Designing a minibinder against a Crp-type helix-turn-helix protein

A phenylalanine on one of the target's strands lies near the middle of this binding site, with valine, methionine and threonine nearby and charged residues around the edge. The target is an HTH Crp-type domain-containing protein from Spirochaetota, and the binder is a 66-residue, three-helix miniprotein. All structures and effects here are computed, and none has been confirmed by experiment.

Target sequence: MIGDFQKSIVIESAETKILNYLKWVSIKHGQIKSGVFMIPRRHTQEEIADFLSLSRETVTKTMHHLKETGILTSISKDHYFADKELFEQKLSTIGGLVGLYGTDE

Starting binder: SPERRTELAFQIALTQIAIRRILARIGDKELEREFRDLDDRAPGMPQEEALRRDRELLAKVQAAAQ

Modelled complex:
């Protein structure tokens, strides 16, 4: 009950929206190999922006920032690659909203 | 082939994770700059060349950590 009320006033940053998107794609279509999340690129940057109500520029900048911090280790034509340990750590820090949509692992 | 492209991209990711973890321990500013410059490489660089360069940097940071 209290958590639901607090969620109604939480301001989601572009980074949080994109991390939740990446979490969602990783759960549905991703693979883990040798401590790397292999997250298939199912959507264009423009489609992601539309899904998340962000500009395409904001999605691009945010993906670049995640790469700079090491959460995304590389971005190829077909996949995002994430450091499993850093990605899970970051997901745990963006709050209870992620916890409510978390994995069943 | 798509499988080879994915495998090369995966090996690049593994190599970069290894580099970052060593750099986090030793804190070498010059090697950190080399990694940033290498990671900001030109679009269209062949994956084989990218992997070779990343592996060369890994060897360098490994040596610096010894």
């Amino acid at each position: 009950m209290i958590g639901d009320f607090q969620k109604s006033i939480v301001i989601e940053s572009a980074e949080t929206k994109i991390l939740n998107y990446l979490k969602w794609v990783s759960i549905k279509h991703g693979q883990i190999k040798s401590g790397v999340f292999m997250i298939p690129r199912r959507h264009t940057q423009e489609e992601i922006a539309d899904f998340l109500s962000l500009s395409r520029e904001t999605v691009t900048k945010t993906m670049h920032h995640l790469k700079e911090t090491g959460i995304l280790t590389s971005i190829s034509k077909d996949h995002y690659f994430a450091d499993k340990e850093l990605f899970e750590q970051k997901l745990s820090t963006i709050g209870g909203l992620v916890g409510l949509y978390g994995t069943d692992e | 082939s798509p499988e080879r492209r994915t495998e090369l991209a995966f090996q690049i990711a593994l190599t970069q994770i290894a580099i970052r973890r060593i750099l986090a321990r030793i804190g070498d500013k010059e090697l950190e700059r080399e990694f940033r410059d290498l990671d900001d490489r030109a679009p269209g660089m062949p994956q084989e060349e990218a992997l070779r360069r990343d592996r060369e940097l890994l060897a360098k940071v490994q040596a610096a950590a010894q």

Every substitution is in the binder. Each mutant is made from, and compared with, the working design, meaning the best one so far.

1. Problem: Ala13, on helix 1, rests against target Phe81. What does p.Ala13Tyr do? Solution: Computed binding drops sharply, and no reliable pose emerges. A phenol ring probably cannot fit where a methyl group meets the target's strands.

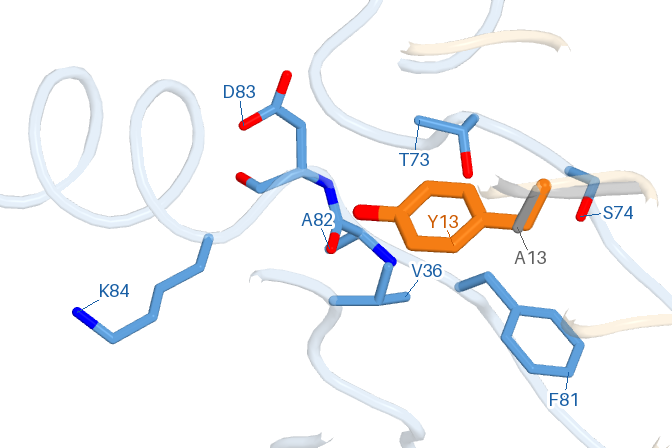
p.Ala13Tyr is overlaid on the earlier pose near target Val36, Thr73 and Phe81, with the old side chain gray, the new one orange and target residues blue. Dashes in these pictures mark polar contacts in a single prediction; the text follows the consensus of the predictions, so the two can differ.

2. Problem: Phe10 contacts target Lys33, Val36, Met38 and Phe81, while Asp39, on helix 2, forms a salt bridge with target Lys67. How does p.Phe10Trp/p.Asp39Glu fare? Solution: It is predicted to be deleterious, and its placement is uncertain. Both substitutions keep the chemistry but add size, so either could disturb the fit.

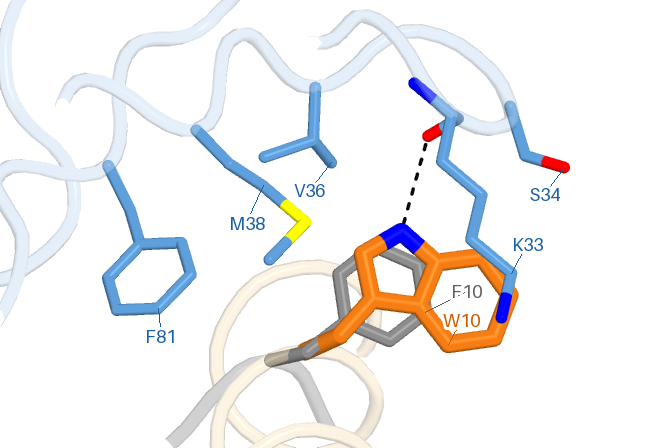
p.Phe10Trp is shown beside target Lys33, Val36, Met38 and Phe81.

3. Problem: Ala13 touches target Phe81, Leu14 touches target Val36, and Gln16 grazes target Thr73. What follows from p.Ala13Gln/p.Leu14Tyr/p.Gln16His? Solution: The mutant is predicted to diminish binding greatly and has no dependable pose. Crowding along helix 1 is plausible, though no single substitution can be blamed.

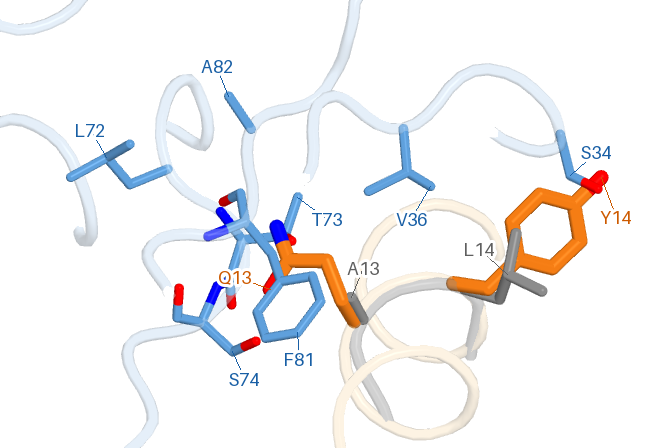
p.Ala13Gln and p.Leu14Tyr are overlaid on the earlier pose near target Val36, Thr73 and Phe81.

4. Problem: Val61, on helix 3, has no lasting contact with the target. Does p.Val61Thr matter? Solution: It is predicted to be neutral, so the working design stands. Thr61 also stays clear of the target, which likely explains the tolerance, although binder Arg20 loses a hydrogen bond to the backbone of target Glu68.

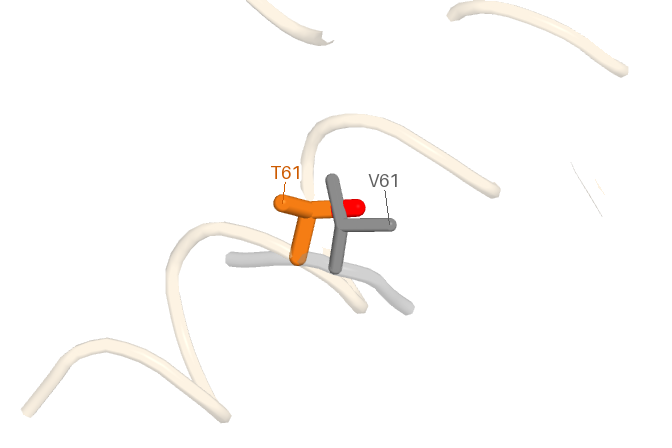
p.Val61Thr is shown with no target residue close enough to draw.

5. Problem: Arg21 forms salt bridges with target Asp83 and Glu85, whereas Arg36, on helix 2, has no steady partner on the target. What is the effect of p.Arg21Phe/p.Arg36Tyr? Solution: Computed binding goes far down, and the binder is not placed convincingly. Phenylalanine cannot pair with two carboxylates, a likely cost, though Tyr36 may contribute.

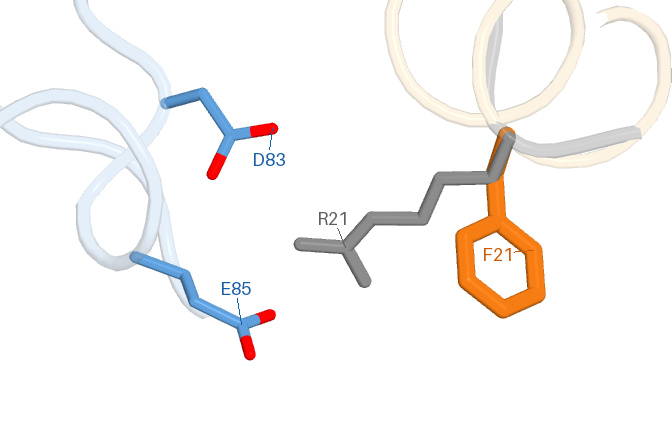
p.Arg21Phe is overlaid on the earlier pose beside target Asp83 and Glu85.

6. Problem: Ala9 lies against target Phe81, while Pro2 (helix 1) and Asp54 (helix 3) make no regular target contact. How does p.Pro2Arg/p.Ala9Gly/p.Asp54Phe compare? Solution: It is predicted to boost binding greatly and becomes the working design. Arg2 brushes target Asp78, Gly9 lightly touches target Ser74 and Phe81, and Phe54 stays off the interface. Binder Phe10 also gains contact with target Ser34. Losing a methyl group may let the helix settle closer, and arginine suits an acidic loop residue, but the credit cannot be divided.

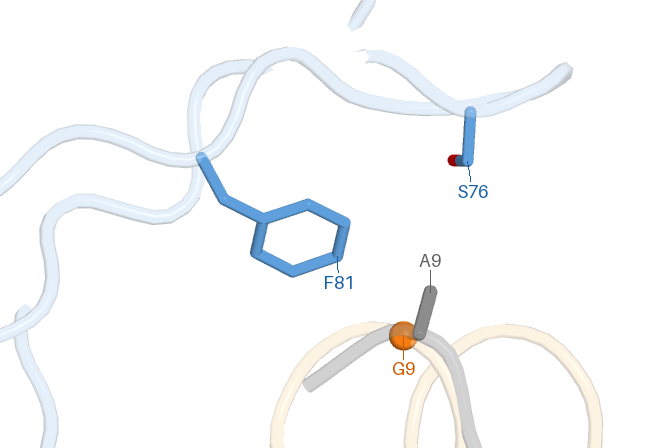
p.Ala9Gly is shown near target Ser76 and Phe81.

7. Problem: Ala13 meets target Phe81, and Asp39 pairs with target Lys67. Arg20 hydrogen-bonds to that lysine's backbone and lies against target Gly70. What does p.Ala13Pro/p.Arg20Phe/p.Asp39Asn do? Solution: The prediction is strongly deleterious, with no trustworthy pose. Proline tends to break helices, phenylalanine has no side-chain donor, and asparagine lacks charge; any of these could be responsible.

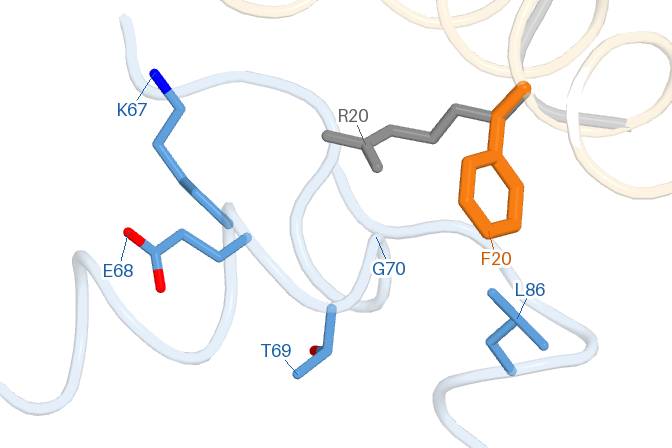
p.Arg20Phe is overlaid on the earlier pose near target Lys67, Glu68 and Gly70.

8. Problem: Phe10 nestles among target Lys33, Ser34, Val36 and Met38, and Asp39 bridges to target Lys67. What comes of p.Phe10Leu/p.Asp39Ser? Solution: Computed binding goes down. Leu10 keeps those neighbors except target Ser34, which binder Leu14 picks up. Ser39 makes a backbone hydrogen bond to target Lys67 but no salt bridge. Either thinner packing or the lost charge pair could explain the decline.

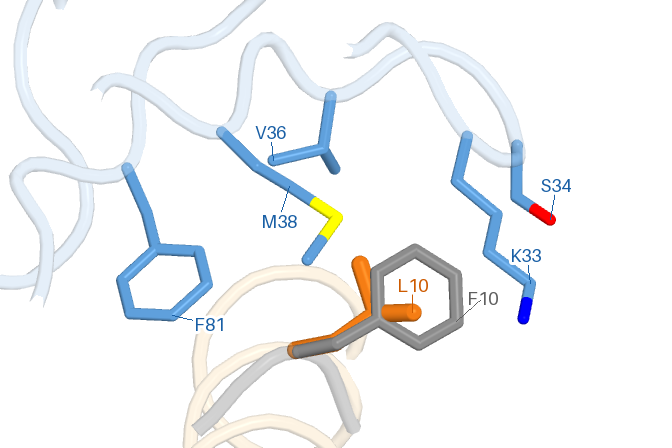
p.Phe10Leu is shown among target Lys33, Ser34, Val36 and Met38.

9. Problem: Gly9 skims target Ser74 and Phe81, next to Phe10 in its patch around target Val36 and Met38. How does p.Gly9Lys/p.Phe10Leu fare? Solution: It is predicted to diminish binding severely, leaving the pose unresolved. Leu10 allowed a pose in mutant 8, so suspicion falls on the long, charged Lys9, although it is not tested alone.

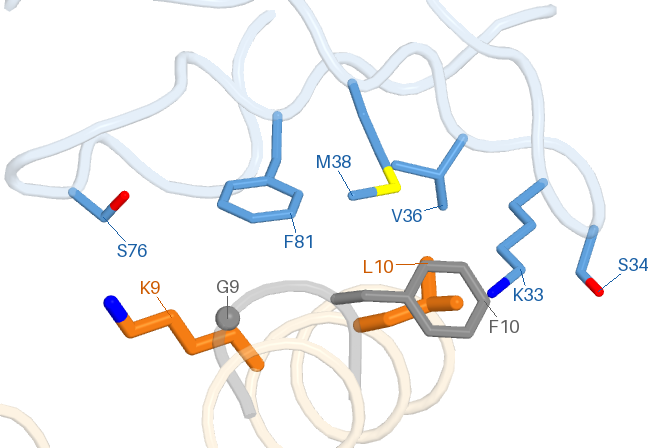
p.Gly9Lys and p.Phe10Leu are shown near target Val36, Met38, Ser76 and Phe81.

10. Problem: Ile17 sits against target Thr73 and Asp83, Arg21 pairs with target Asp83 and Glu85, and Arg36 grazes target Glu68. What about p.Ile17Met/p.Arg21Thr/p.Arg36Gln? Solution: Computed binding falls steeply, without a credible pose. Removing two positive charges near acidic residues may be the cause, but the more flexible Met17 could also play a part.

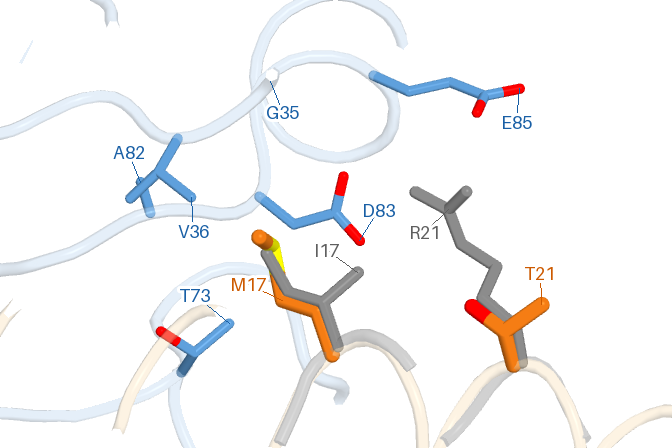
p.Ile17Met and p.Arg21Thr are overlaid on the earlier pose near target Thr73, Asp83 and Glu85.

11. Problem: Ala13 touches target Phe81, Arg20 reaches target Lys67 and Gly70, and Arg21 holds target Asp83 and Glu85. What results from p.Ala13Ile/p.Arg20Glu/p.Arg21Thr? Solution: This combination is predicted to be highly deleterious, and no firm pose is found. Glutamate cannot donate a hydrogen bond to a backbone carbonyl, threonine forms no salt bridges, and isoleucine adds bulk, so several causes may combine.

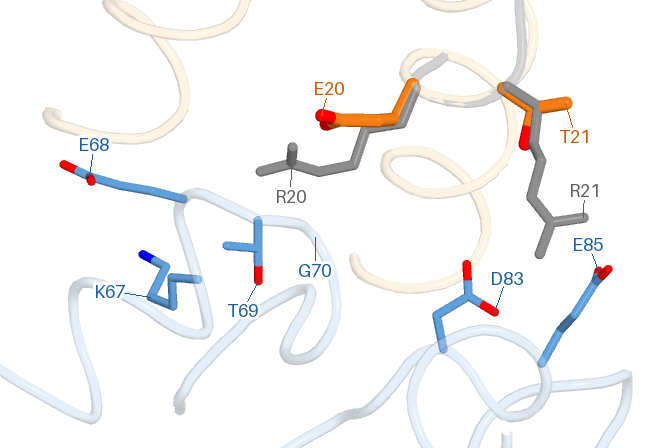
p.Arg20Glu and p.Arg21Thr are overlaid on the earlier pose near target Lys67, Glu68, Asp83 and Glu85.

12. Problem: Ala13 still faces target Phe81. What does p.Ala13His do by itself? Solution: Computed binding goes down a long way, and the pose is again unreliable. As with tyrosine, the likely obstacle is too little room for a ring.

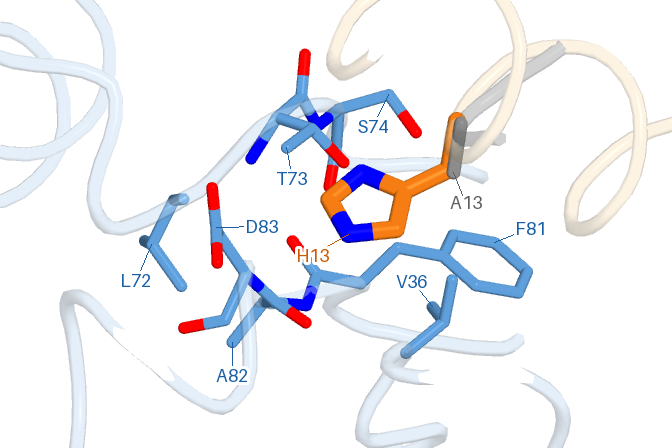
p.Ala13His is overlaid on the earlier pose near target Val36, Thr73 and Phe81.

13. Problem: Thr6, early in helix 1, leans on target His79. What changes with p.Thr6Met? Solution: The substitution is predicted to be neutral and is not kept. Met6 leans on the same histidine, suggesting that this spot accepts either a short polar or a longer nonpolar side chain.

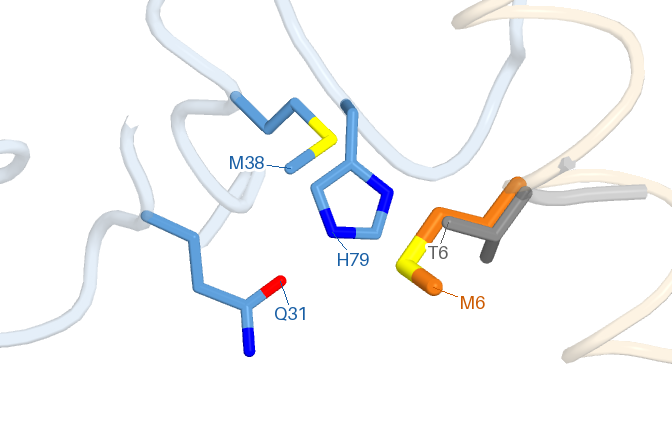
p.Thr6Met is shown near target Gln31, Met38 and His79.

14. Problem: Arg5 forms a salt bridge with target Asp78 while lying near the positive charge of target Lys77. How does p.Arg5Lys compare? Solution: It is predicted to diminish binding. Lys5 holds no steady target contact, although binder Leu14 gains one with target Ser34. Charge alone seems insufficient; arginine's reach and broad guanidinium group probably secure the bridge.

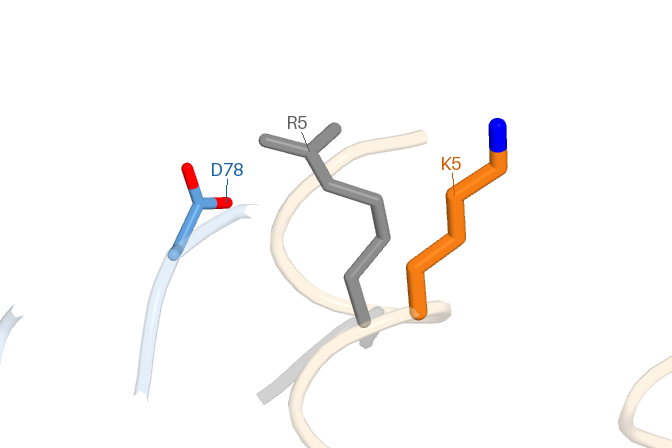
p.Arg5Lys is shown beside target Asp78.

15. Problem: Ile17 contacts target Thr73 and Asp83, Arg36 brushes target Glu68, and Asp39 pairs with target Lys67. What does p.Ile17Phe/p.Arg36Ile/p.Asp39Glu do? Solution: A large loss of binding is predicted, with no dependable pose. Phe17 may crowd the strands, but the two helix 2 substitutions cannot be ruled out.

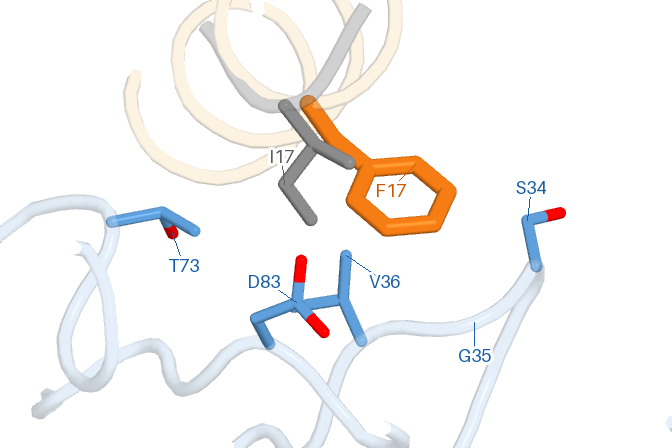
p.Ile17Phe is overlaid on the earlier pose near target Val36, Thr73 and Asp83.

16. Problem: In the working design, Gln16 lies against target Thr73 and hydrogen-bonds to its backbone. What is the effect of p.Gln16Asn? Solution: Computed binding goes up, and this mutant becomes the working design. Asn16 keeps both interactions. On helix 2, Arg36 gains a hydrogen bond to the backbone of target Glu68, and Asp39 gains a backbone hydrogen bond with target Lys67. The shorter amide may draw the binder into a closer fit.

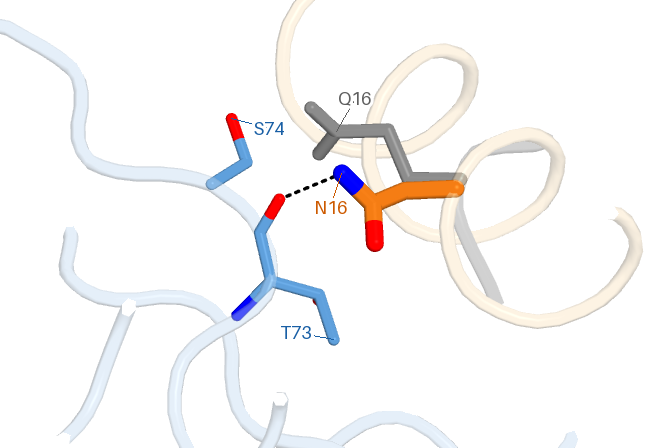
p.Gln16Asn is shown beside target Thr73 and Ser74.

17. Problem: Ala13 now touches target Val36 and Phe81, and Arg36 hydrogen-bonds to the backbone of target Glu68. How does p.Ala13Ser/p.Arg36Lys fare? Solution: It is predicted to be beneficial and is carried forward. Ser13 keeps both contacts and adds a hydrogen bond to target Thr73, while Lys36 only grazes target Glu68. Serine seems small enough to fit where larger residues do not, but neither substitution is tested alone.

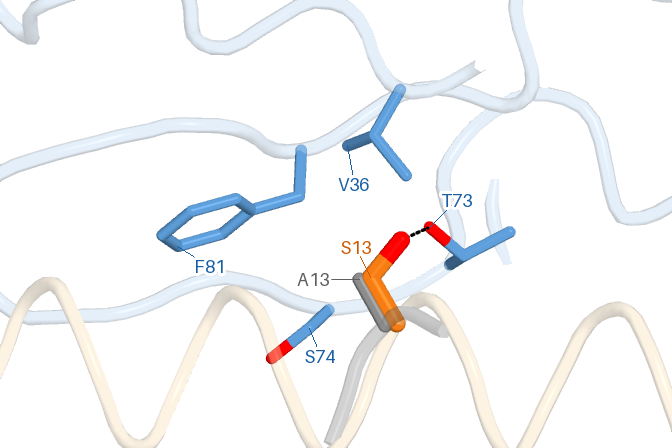
p.Ala13Ser is shown among target Val36, Thr73, Ser74 and Phe81.

Mutant 17 is the best design overall. It carries p.Pro2Arg/p.Ala9Gly/p.Ala13Ser/p.Gln16Asn/p.Arg36Lys/p.Asp54Phe, has a confidently modelled interface, and is predicted to bind far better than the starting design.

Final binder: SRERRTELGFQISLTNIAIRRILARIGDKELEREFKDLDDRAPGMPQEEALRRFRELLAKVQAAAQ

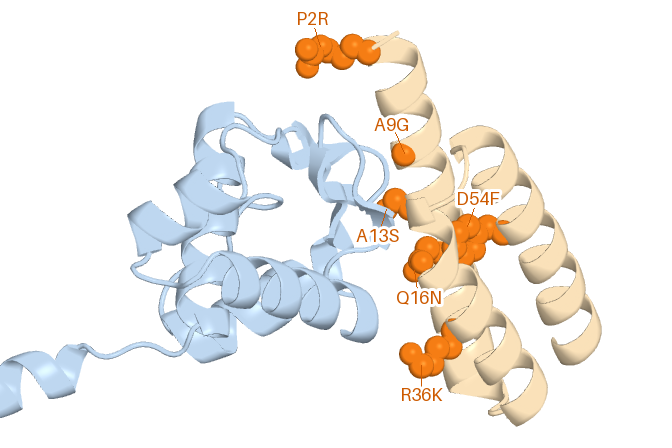
The whole final complex has the target in pale blue, the binder in pale orange and the side chains that differ from the start as orange spheres.

The predictions favor a binder whose first helix lies close against the target's strands. Positions 9 and 13, facing target Phe81, appear to need very small side chains, with serine at 13 able to hydrogen-bond to target Thr73. Phe10, Leu14 and Ile17 supply the surrounding packing, and a short amide at 16 suits the backbone of target Thr73.

At the edges, the favored design has arginines at 2 and 5 for target Asp78, at 20 for the backbone of target Lys67 and Glu68, and at 21 for target Asp83 and Glu85, plus Asp39 for target Lys67. Positions 6 and 61 each tolerate the one change tried. The clearest things to avoid are rings at 13 and lysine at 5. The predictions also disfavor added bulk at 9, 10, 14 or 17 and lost charge at 20, 21 or 39, although that evidence comes only from combined substitutions.